# A nanobody against integration host factor subunit alpha

The starting design was a nanobody whose three binding loops lay along a helical face of integration host factor subunit alpha, part of a bacterial DNA-bending protein.

Target sequence: MTRIKEDIIRDVMTKITLDRKYAKALVEAILTIIKDSLRSGEEVMISGFGHFKVRHKKPRMGRNPKTKVAYEISERVVVTFYPSKVFRKDLNV

Starting nanobody: QVKLEESGGGLVQAGGSLRLSCAASGRTSSIFFVGWFRQTPGKERELVAAILIGIGLTHYADSVKGRFTISRDNAKSTVYLQMNSLKPEDTAVYYCAALSSEGLSYYWGPGTQVTVSS

In silico complex, binder last:
Amino acid sequence: MTRIKEDIIRDVMTKITLDRKYAKALVEAILTIIKDSLRSGEEVMISGFGHFKVRHKKPRMGRNPKTKVAYEISERVVVTFYPSKVFRKDLNV
Amino acid sequence: QVKLEESGGGLVQAGGSLRLSCAASGRTSSIFFVGWFRQTPGKERELVAAILIGIGLTHYADSVKGRFTISRDNAKSTVYLQMNSLKPEDTAVYYCAALSSEGLSYYWGPGTQVTVSS
């Protein structure tokens, strides 16, 4: 089962006893802050949680494995998440 | 880095008023959330009031609605909690907390005692 943003908002509402309007605004503010930082090319480190890294991938040639036809894979931005040591340890307990 | 310091606590009779201040220093422009929490011995801290900086949206615990008001001084890095019609049940250590957009770091003040006598 995949948890979505609404599930996170609901959890925040219950864990901190917030009304829905405030909980939604808070969750969206945090996500917006993270997205804006990454869009500007800055990495985001959240202590005890993990590290979002930004990579700028160069264009390269690929091919369709079925058709064997070459095509250009365009330049793109990729975000990778690396869990912190603390988080990884918590996951395996 | 952000440092928070509460002030304005003290002893007051039931029905009275107090105004708490949470003064922030350091890299305060990155603060996007400020909350007031309170704690009595042997219990967990409870959120009393909160404000999202910028949009100004506020939240209050049911136990304080209509009696407490959170506000911010736009010219200063200070958030206030106006506490009116105080009850003995409001007796606690009051803490301010802030979230920074820089690394989503959080900060706590050392707390200020509020005591409401009957």

Residues are numbered sequentially along each chain, without an antibody scheme. Nothing here was made or tested: all structures and binding effects are computed predictions.

Target Tyr22 was surrounded by the binder's Phe33 in CDR1 and Ala50, Ile51, Leu52, Leu57 and His59 in CDR2. His59 also hydrogen-bonded to target Asp19 and the backbone of target Thr17, while framework Leu47 lay against target Ile16 and Leu18. Farther along, the binder's Phe32 in CDR1 and Ser101 and Leu104 in CDR3 covered a target patch of Ile30, Ile33, Ile34 and Ile46.

Each step mutated the baseline, meaning the best binder so far.

## CDR2 along the helix

Step 1, aspartate in place of Leu52, was predicted to destabilize the complex. Leucine had rested on target Tyr22, Ala25 and Leu26, and the variant had no reliable placement. Burying a charge against that nonpolar surface was probably costly.

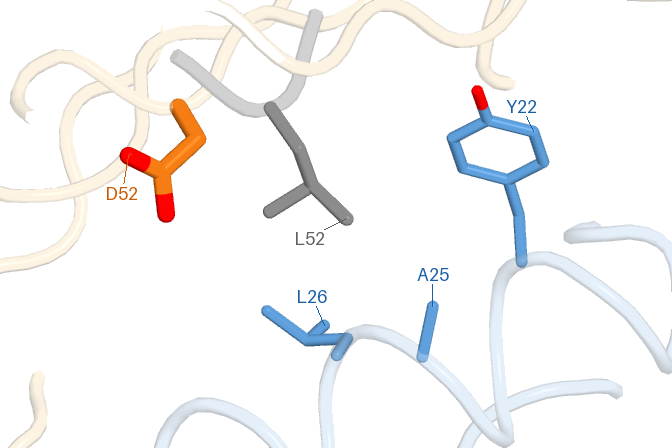
Aspartate in place of Leu52 near target Tyr22, Ala25 and Leu26, with the old side chain gray, the new one orange and target residues blue. Each close-up shows one of several predicted models, with close polar atoms joined by dashes; the text follows the consensus of the predictions, so the two can differ.

In step 2, the binder with lysine in place of Ile55 was predicted to outbind the baseline, and replaced it. Both side chains only grazed target Ala25, and some contacts disappeared elsewhere, including Ile51's backbone hydrogen bond to target Tyr22. The contacts did not explain the gain.

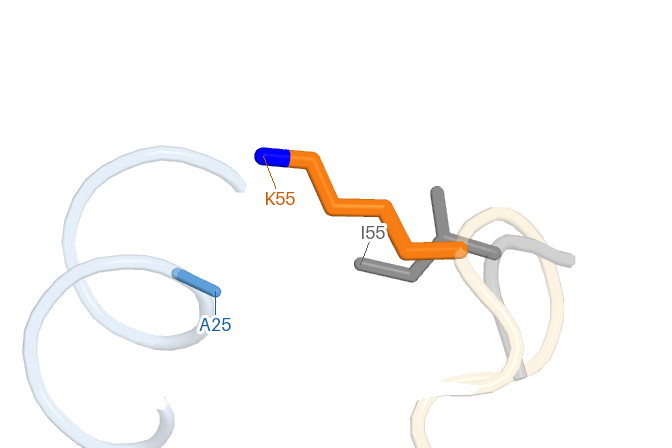
Lysine in place of Ile55, with target Ala25.

## The isoleucine patch and the Tyr22 site

Step 3, phenylalanine in place of Leu104, was classed as reducing predicted affinity. The ring kept leucine's contacts with target Ile33, Ile34 and Ile46 and added Ile30, but binder Phe32 lost a contact it had made with target Ala29. Wider coverage at position 104 was not enough in this background.

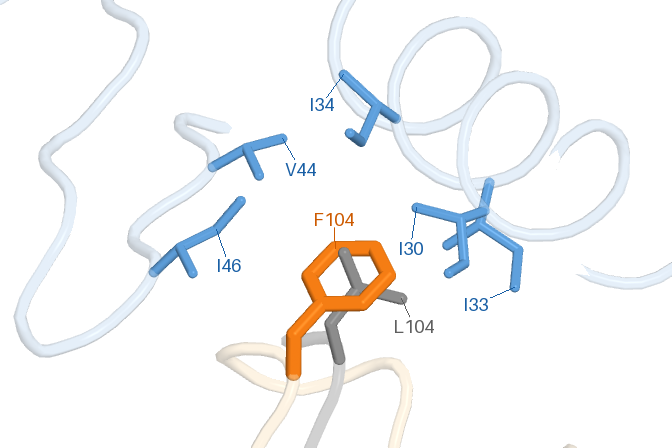
Phenylalanine in place of Leu104 among target Ile30, Ile33, Ile34, Val44 and Ile46.

Step 4 combined tryptophan in place of Leu52 with alanine in place of Leu104, and was expected to leave the binder far less able to bind. No credible pose emerged. Tryptophan may have crowded the helix, or alanine may have left the isoleucine patch uncovered.

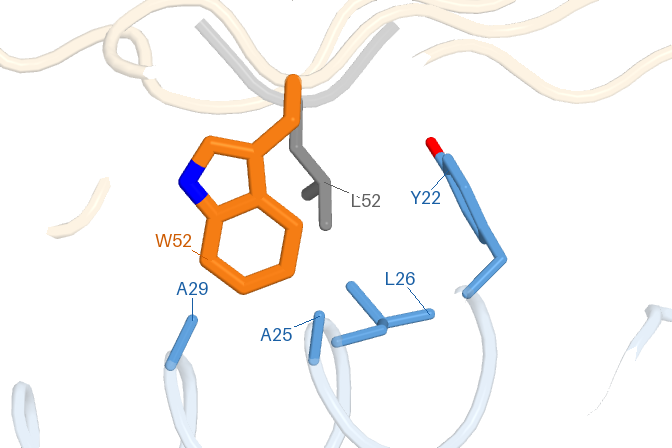
Tryptophan in place of Leu52, laid onto the earlier pose, with target Tyr22, Ala25, Leu26 and Ala29.

Step 5 put leucine in place of Ala50, glutamine in place of Ile51 and tyrosine in place of Leu104, and was predicted to destabilize the complex severely. The variant could not be placed with confidence. Both the Tyr22 site and the isoleucine patch had been altered, so no single cause could be assigned.

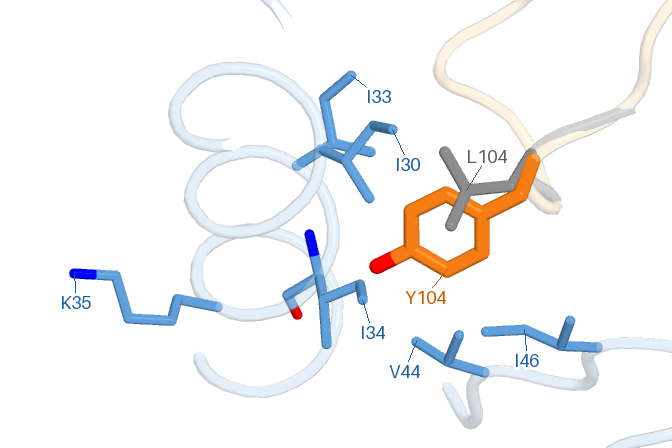
Tyrosine in place of Leu104, laid onto the earlier pose, with target Ile30, Ile33, Ile34, Lys35, Val44 and Ile46.

In step 6, the binder with valine in place of Ala50 and phenylalanine in place of Leu52 fell far below the baseline in predicted binding. Both original residues had touched target Tyr22. Enlarging them together may have overfilled that space, since no dependable pose remained.

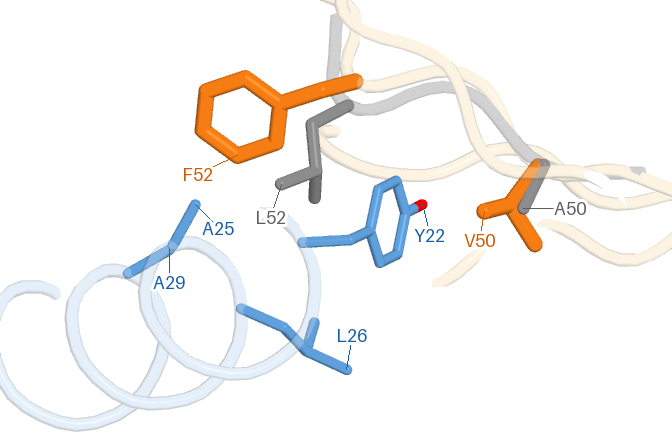
Valine and phenylalanine in place of Ala50 and Leu52, laid onto the earlier pose, with target Tyr22, Ala25, Leu26 and Ala29.

Step 7, asparagine in place of His59, was classed as strongly reducing predicted affinity. Histidine had combined hydrogen bonds to target Thr17 and Asp19 with packing against Leu18 and Tyr22. The variant found no convincing pose, perhaps because the smaller amide could not do both jobs with these neighbours.

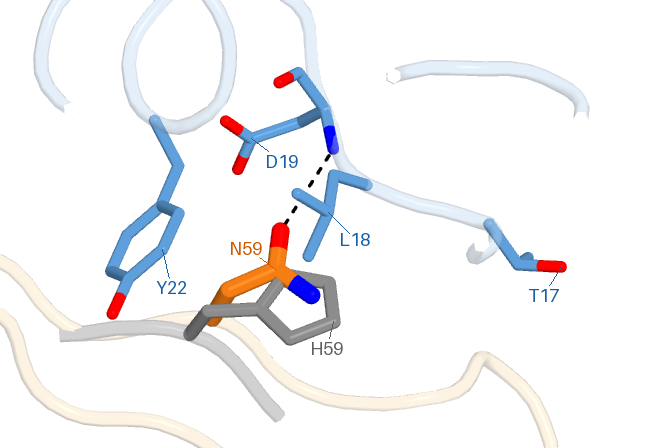
Asparagine in place of His59, with target Thr17, Leu18, Asp19 and Tyr22.

Step 8 paired glutamine in place of Phe33 with phenylalanine in place of Leu104, and was expected to leave the binder better able to bind. Glutamine still lay against target Tyr22 and added a hydrogen bond that phenylalanine's side chain could not make. Phe104 extended leucine's coverage to target Ile30 and Val44.

This variant differed from that of step 3 only at position 33, so glutamine made the difference when Phe104 was present, plausibly through that bond. Both mutations entered the baseline.

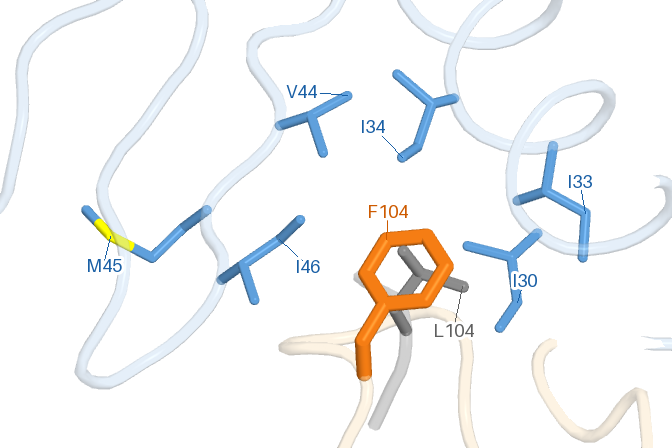
Phenylalanine in place of Leu104, with target Ile30, Ile33, Ile34, Val44, Met45 and Ile46.

## The loops flanking Tyr22

Step 9, methionine in place of Ile51 with valine in place of Leu52, was predicted to destabilize the complex. Position 51 regained its backbone hydrogen bond to target Tyr22, but the shorter valine missed target Ala25, and binder Gln33 and Leu57 stopped packing against Tyr22. Looser packing may have outweighed the bond.

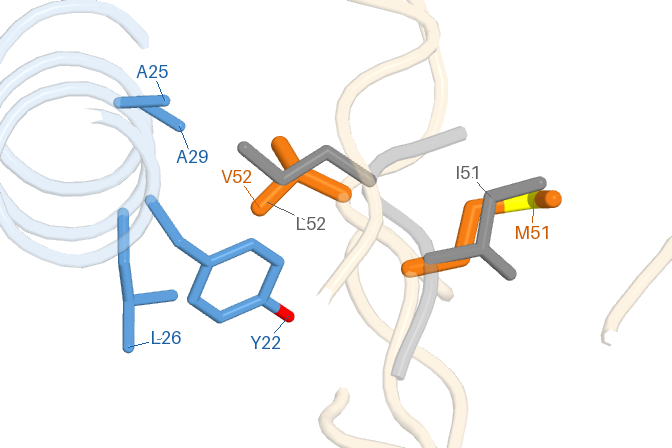
Methionine and valine in place of Ile51 and Leu52, with target Tyr22, Ala25, Leu26 and Ala29.

In step 10, the binder with histidine in place of Phe32, glutamate in place of Gln33 and phenylalanine in place of Leu57 was predicted to underperform the baseline badly. Phe57 added a contact with target Ala25, but His32 lost target Ile30, and Glu33 kept only the hydrogen bond to target Tyr22. The more polar CDR1 may have suited this hydrophobic face poorly, though no mutation was isolated.

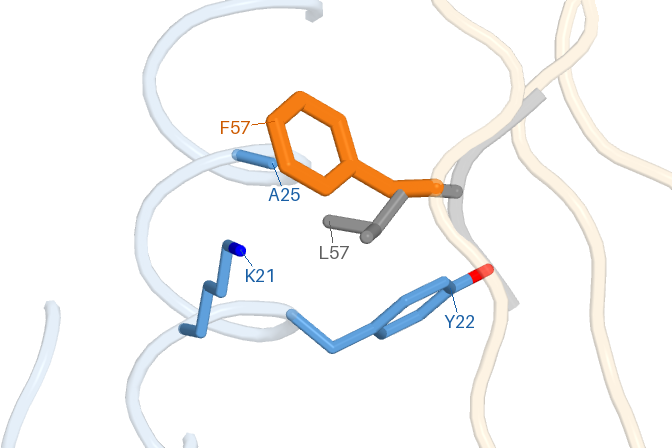
Phenylalanine in place of Leu57, with target Lys21, Tyr22 and Ala25.

## CDR3 and the CDR2 side chains

Step 11 put methionine in place of Ile51, phenylalanine in place of Gly103 and glutamate in place of Phe104, and was classed as reducing predicted affinity. Met51, like isoleucine, only brushed target Tyr22. Glu104 made no lasting contact, while Phe103 took over target Ile30, Ile33 and Ile34. The neighbouring ring seemed a partial substitute, as it did not reach target Val44 or Ile46.

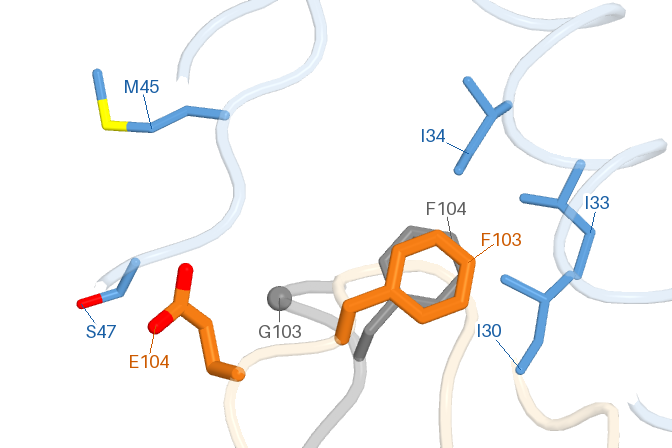
Phenylalanine and glutamate in place of Gly103 and Phe104, with the old binder laid onto the new pose, near target Ile30, Ile33, Ile34, Met45 and Ser47.

Step 12 combined isoleucine in place of Leu57 with leucine in place of Phe104, and was expected to leave the binder less able to bind. Ile57 retained the contacts with target Lys21 and Tyr22, whereas Leu104 gave up target Ile33 and Val44. Despite gains elsewhere, this suggested that the ring was useful alongside Gln33, although Ile57 could have contributed to the loss.

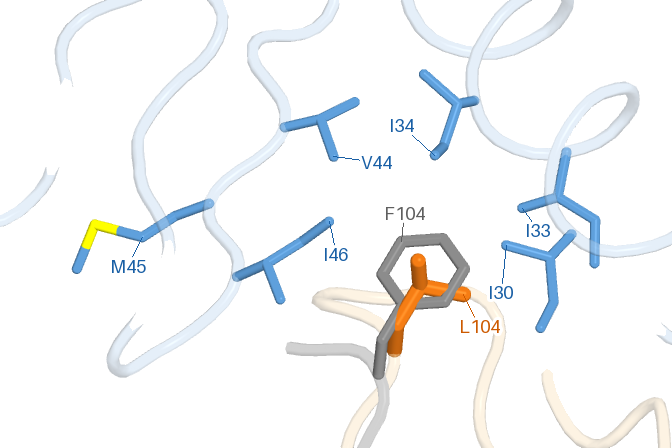
Leucine in place of Phe104, with target Ile30, Ile33, Ile34, Val44, Met45 and Ile46.

Step 13, histidine in place of Leu57 with aspartate in place of His59, was predicted to destabilize the complex greatly. No trustworthy pose was found. Aspartate may have repelled target Asp19, which His59 had hydrogen-bonded, and histidine may have replaced leucine's nonpolar packing poorly.

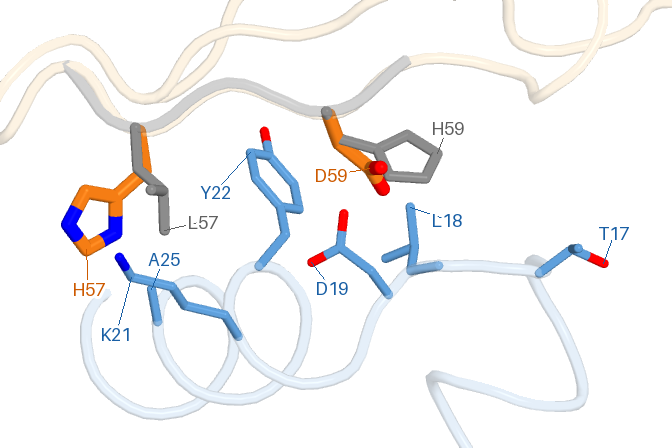
Histidine and aspartate in place of Leu57 and His59, laid onto the earlier pose, with target Thr17, Leu18, Asp19, Lys21, Tyr22 and Ala25.

In step 14, the binder with phenylalanine in place of Leu52 was predicted to underperform the baseline. The ring kept target Tyr22, Ala25 and Leu26 and reached Ala29, but binder Gln33 lost its packing against Tyr22. Together with the earlier substitutions here, this suggested that leucine's size and shape mattered as well as its hydrophobicity.

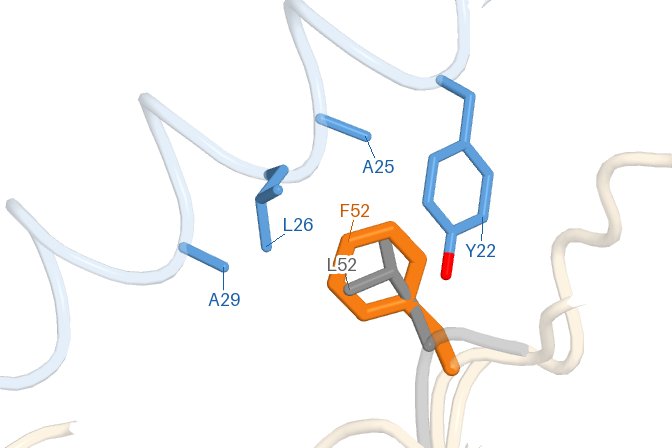
Phenylalanine in place of Leu52, with target Tyr22, Ala25, Leu26 and Ala29.

## Around Asp19 and across the helical face

Step 15 put proline in place of Ala50, asparagine in place of His59 and lysine in place of Tyr106, and was classed as enhancing predicted affinity. Pro50 touched target Tyr22 as alanine had. Asn59 kept histidine's packing against target Leu18 and Tyr22, and hydrogen-bonded to the backbone of Asp19. Position 106 made no persistent contact before or after.

Asparagine alone had fared badly in step 7, so its effect apparently depended on context, perhaps the rigid proline or the mutations from step 8. None of the three could be credited separately, and all entered the baseline.

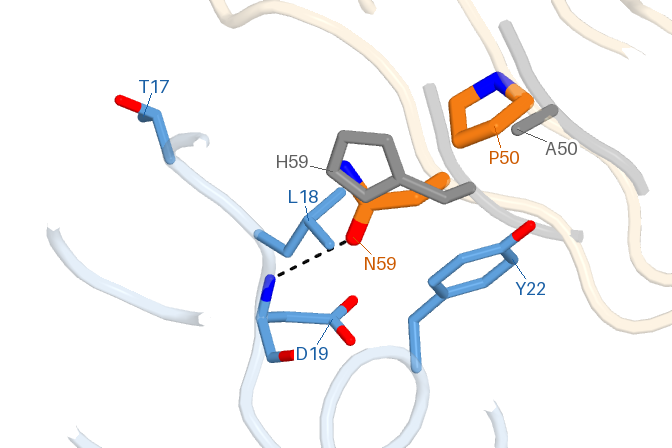
Proline and asparagine in place of Ala50 and His59, with target Thr17, Leu18, Asp19 and Tyr22.

Step 16 paired alanine in place of Pro50 with lysine in place of Asn59, and was expected to leave the binder much less able to bind. Its placement became uncertain. Lysine might have complemented the charge of target Asp19, but it may have been too long for this site, or the proline may have been needed.

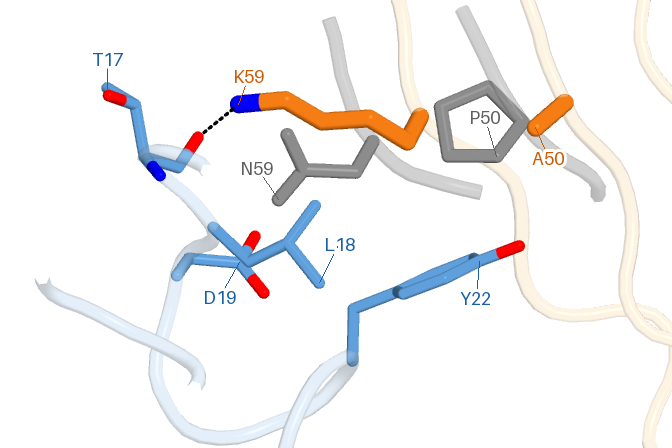
Alanine and lysine in place of Pro50 and Asn59, with target Thr17, Leu18, Asp19 and Tyr22.

Step 17, tyrosine in place of Phe104, was predicted to destabilize the complex sharply. Phenylalanine had covered target Ile30, Ile33, Ile34 and Ile46, and one added hydroxyl left no reliable pose. That group probably lacked room or a hydrogen-bond partner among the isoleucines.

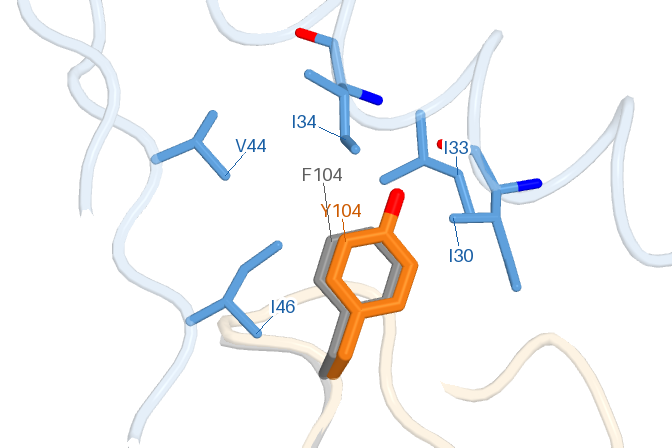
Tyrosine in place of Phe104, laid onto the earlier pose, with target Ile30, Ile33, Ile34, Val44 and Ile46.

In step 18, the binder with glutamine in place of Leu52 and histidine in place of Leu57 trailed the baseline by a wide margin in predicted binding. Both leucines had flanked target Tyr22. Making them polar together plausibly weakened that enclosure, and no convincing complex emerged.

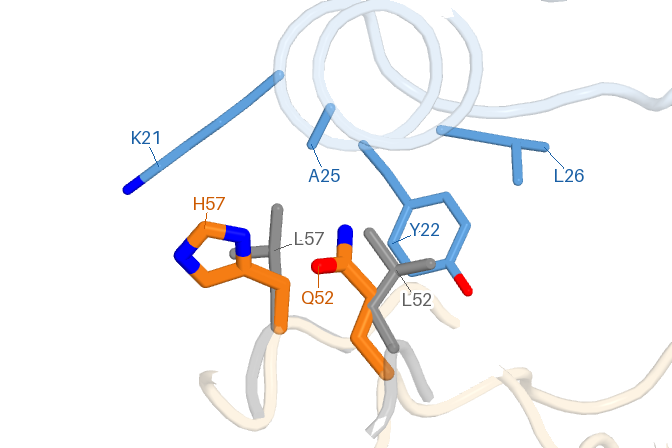
Glutamine and histidine in place of Leu52 and Leu57, laid onto the earlier pose, with target Lys21, Tyr22, Ala25 and Leu26.

Step 19, asparagine in place of Leu57, was classed as strongly reducing predicted affinity. Leucine had lain against target Lys21 and Tyr22, and the variant lacked a credible pose. Because asparagine is similar in size, the likely fault was its polarity.

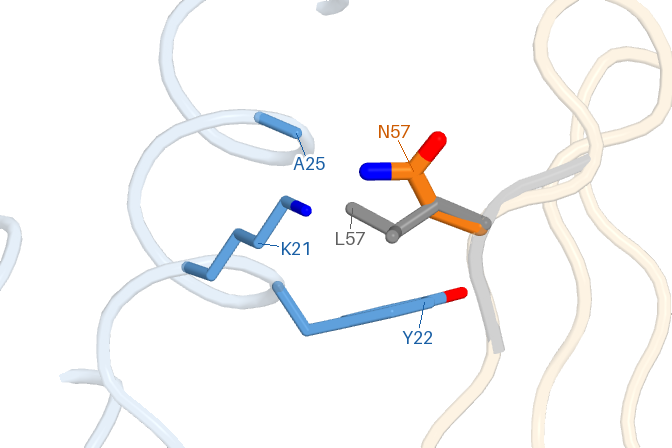
Asparagine in place of Leu57, laid onto the earlier pose, with target Lys21, Tyr22 and Ala25.

## The whole interface

The best design came from step 15 and carried Gln33, Pro50, Lys55, Asn59, Phe104 and Lys106. It was predicted to bind far better than the start, although its modelled interface was only moderately certain.

Final nanobody: QVKLEESGGGLVQAGGSLRLSCAASGRTSSIFQVGWFRQTPGKERELVAPILIGKGLTNYADSVKGRFTISRDNAKSTVYLQMNSLKPEDTAVYYCAALSSEGFSKYWGPGTQVTVSS

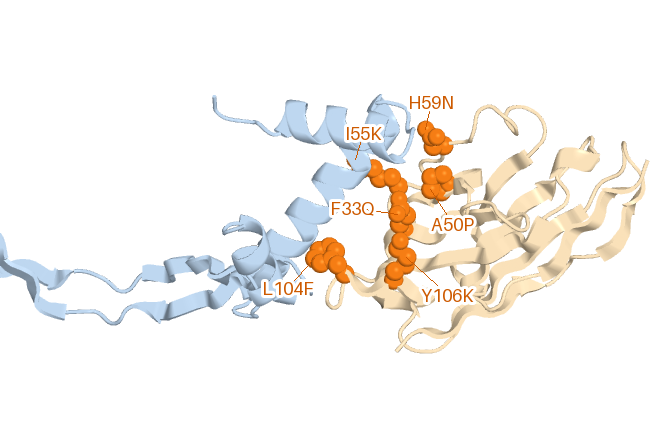
The final complex, with the target pale blue, the binder pale orange and side chains that differ from the start as orange spheres.

The predictions favored a binder that held two sites. Around target Tyr22, they favored leucines at binder positions 52 and 57 and a hydrogen-bonding glutamine at 33. Compact Pro50 and neutral, polar Asn59, which reached the target's Asp19 backbone, were favored as part of a combination that included Lys106. On the isoleucine patch, they favored phenylalanine at 32 and, with Gln33 present, at 104, with Ser101 alongside. Lysine was preferred to isoleucine at 55 for no evident structural reason.

The predictions argued against charge or extra bulk at 52, polar side chains at 57, and a hydroxyl at 104. Charge at 59 or 104 also fared poorly, though only tried with other mutations. Reaching more target residues did not by itself improve predicted binding.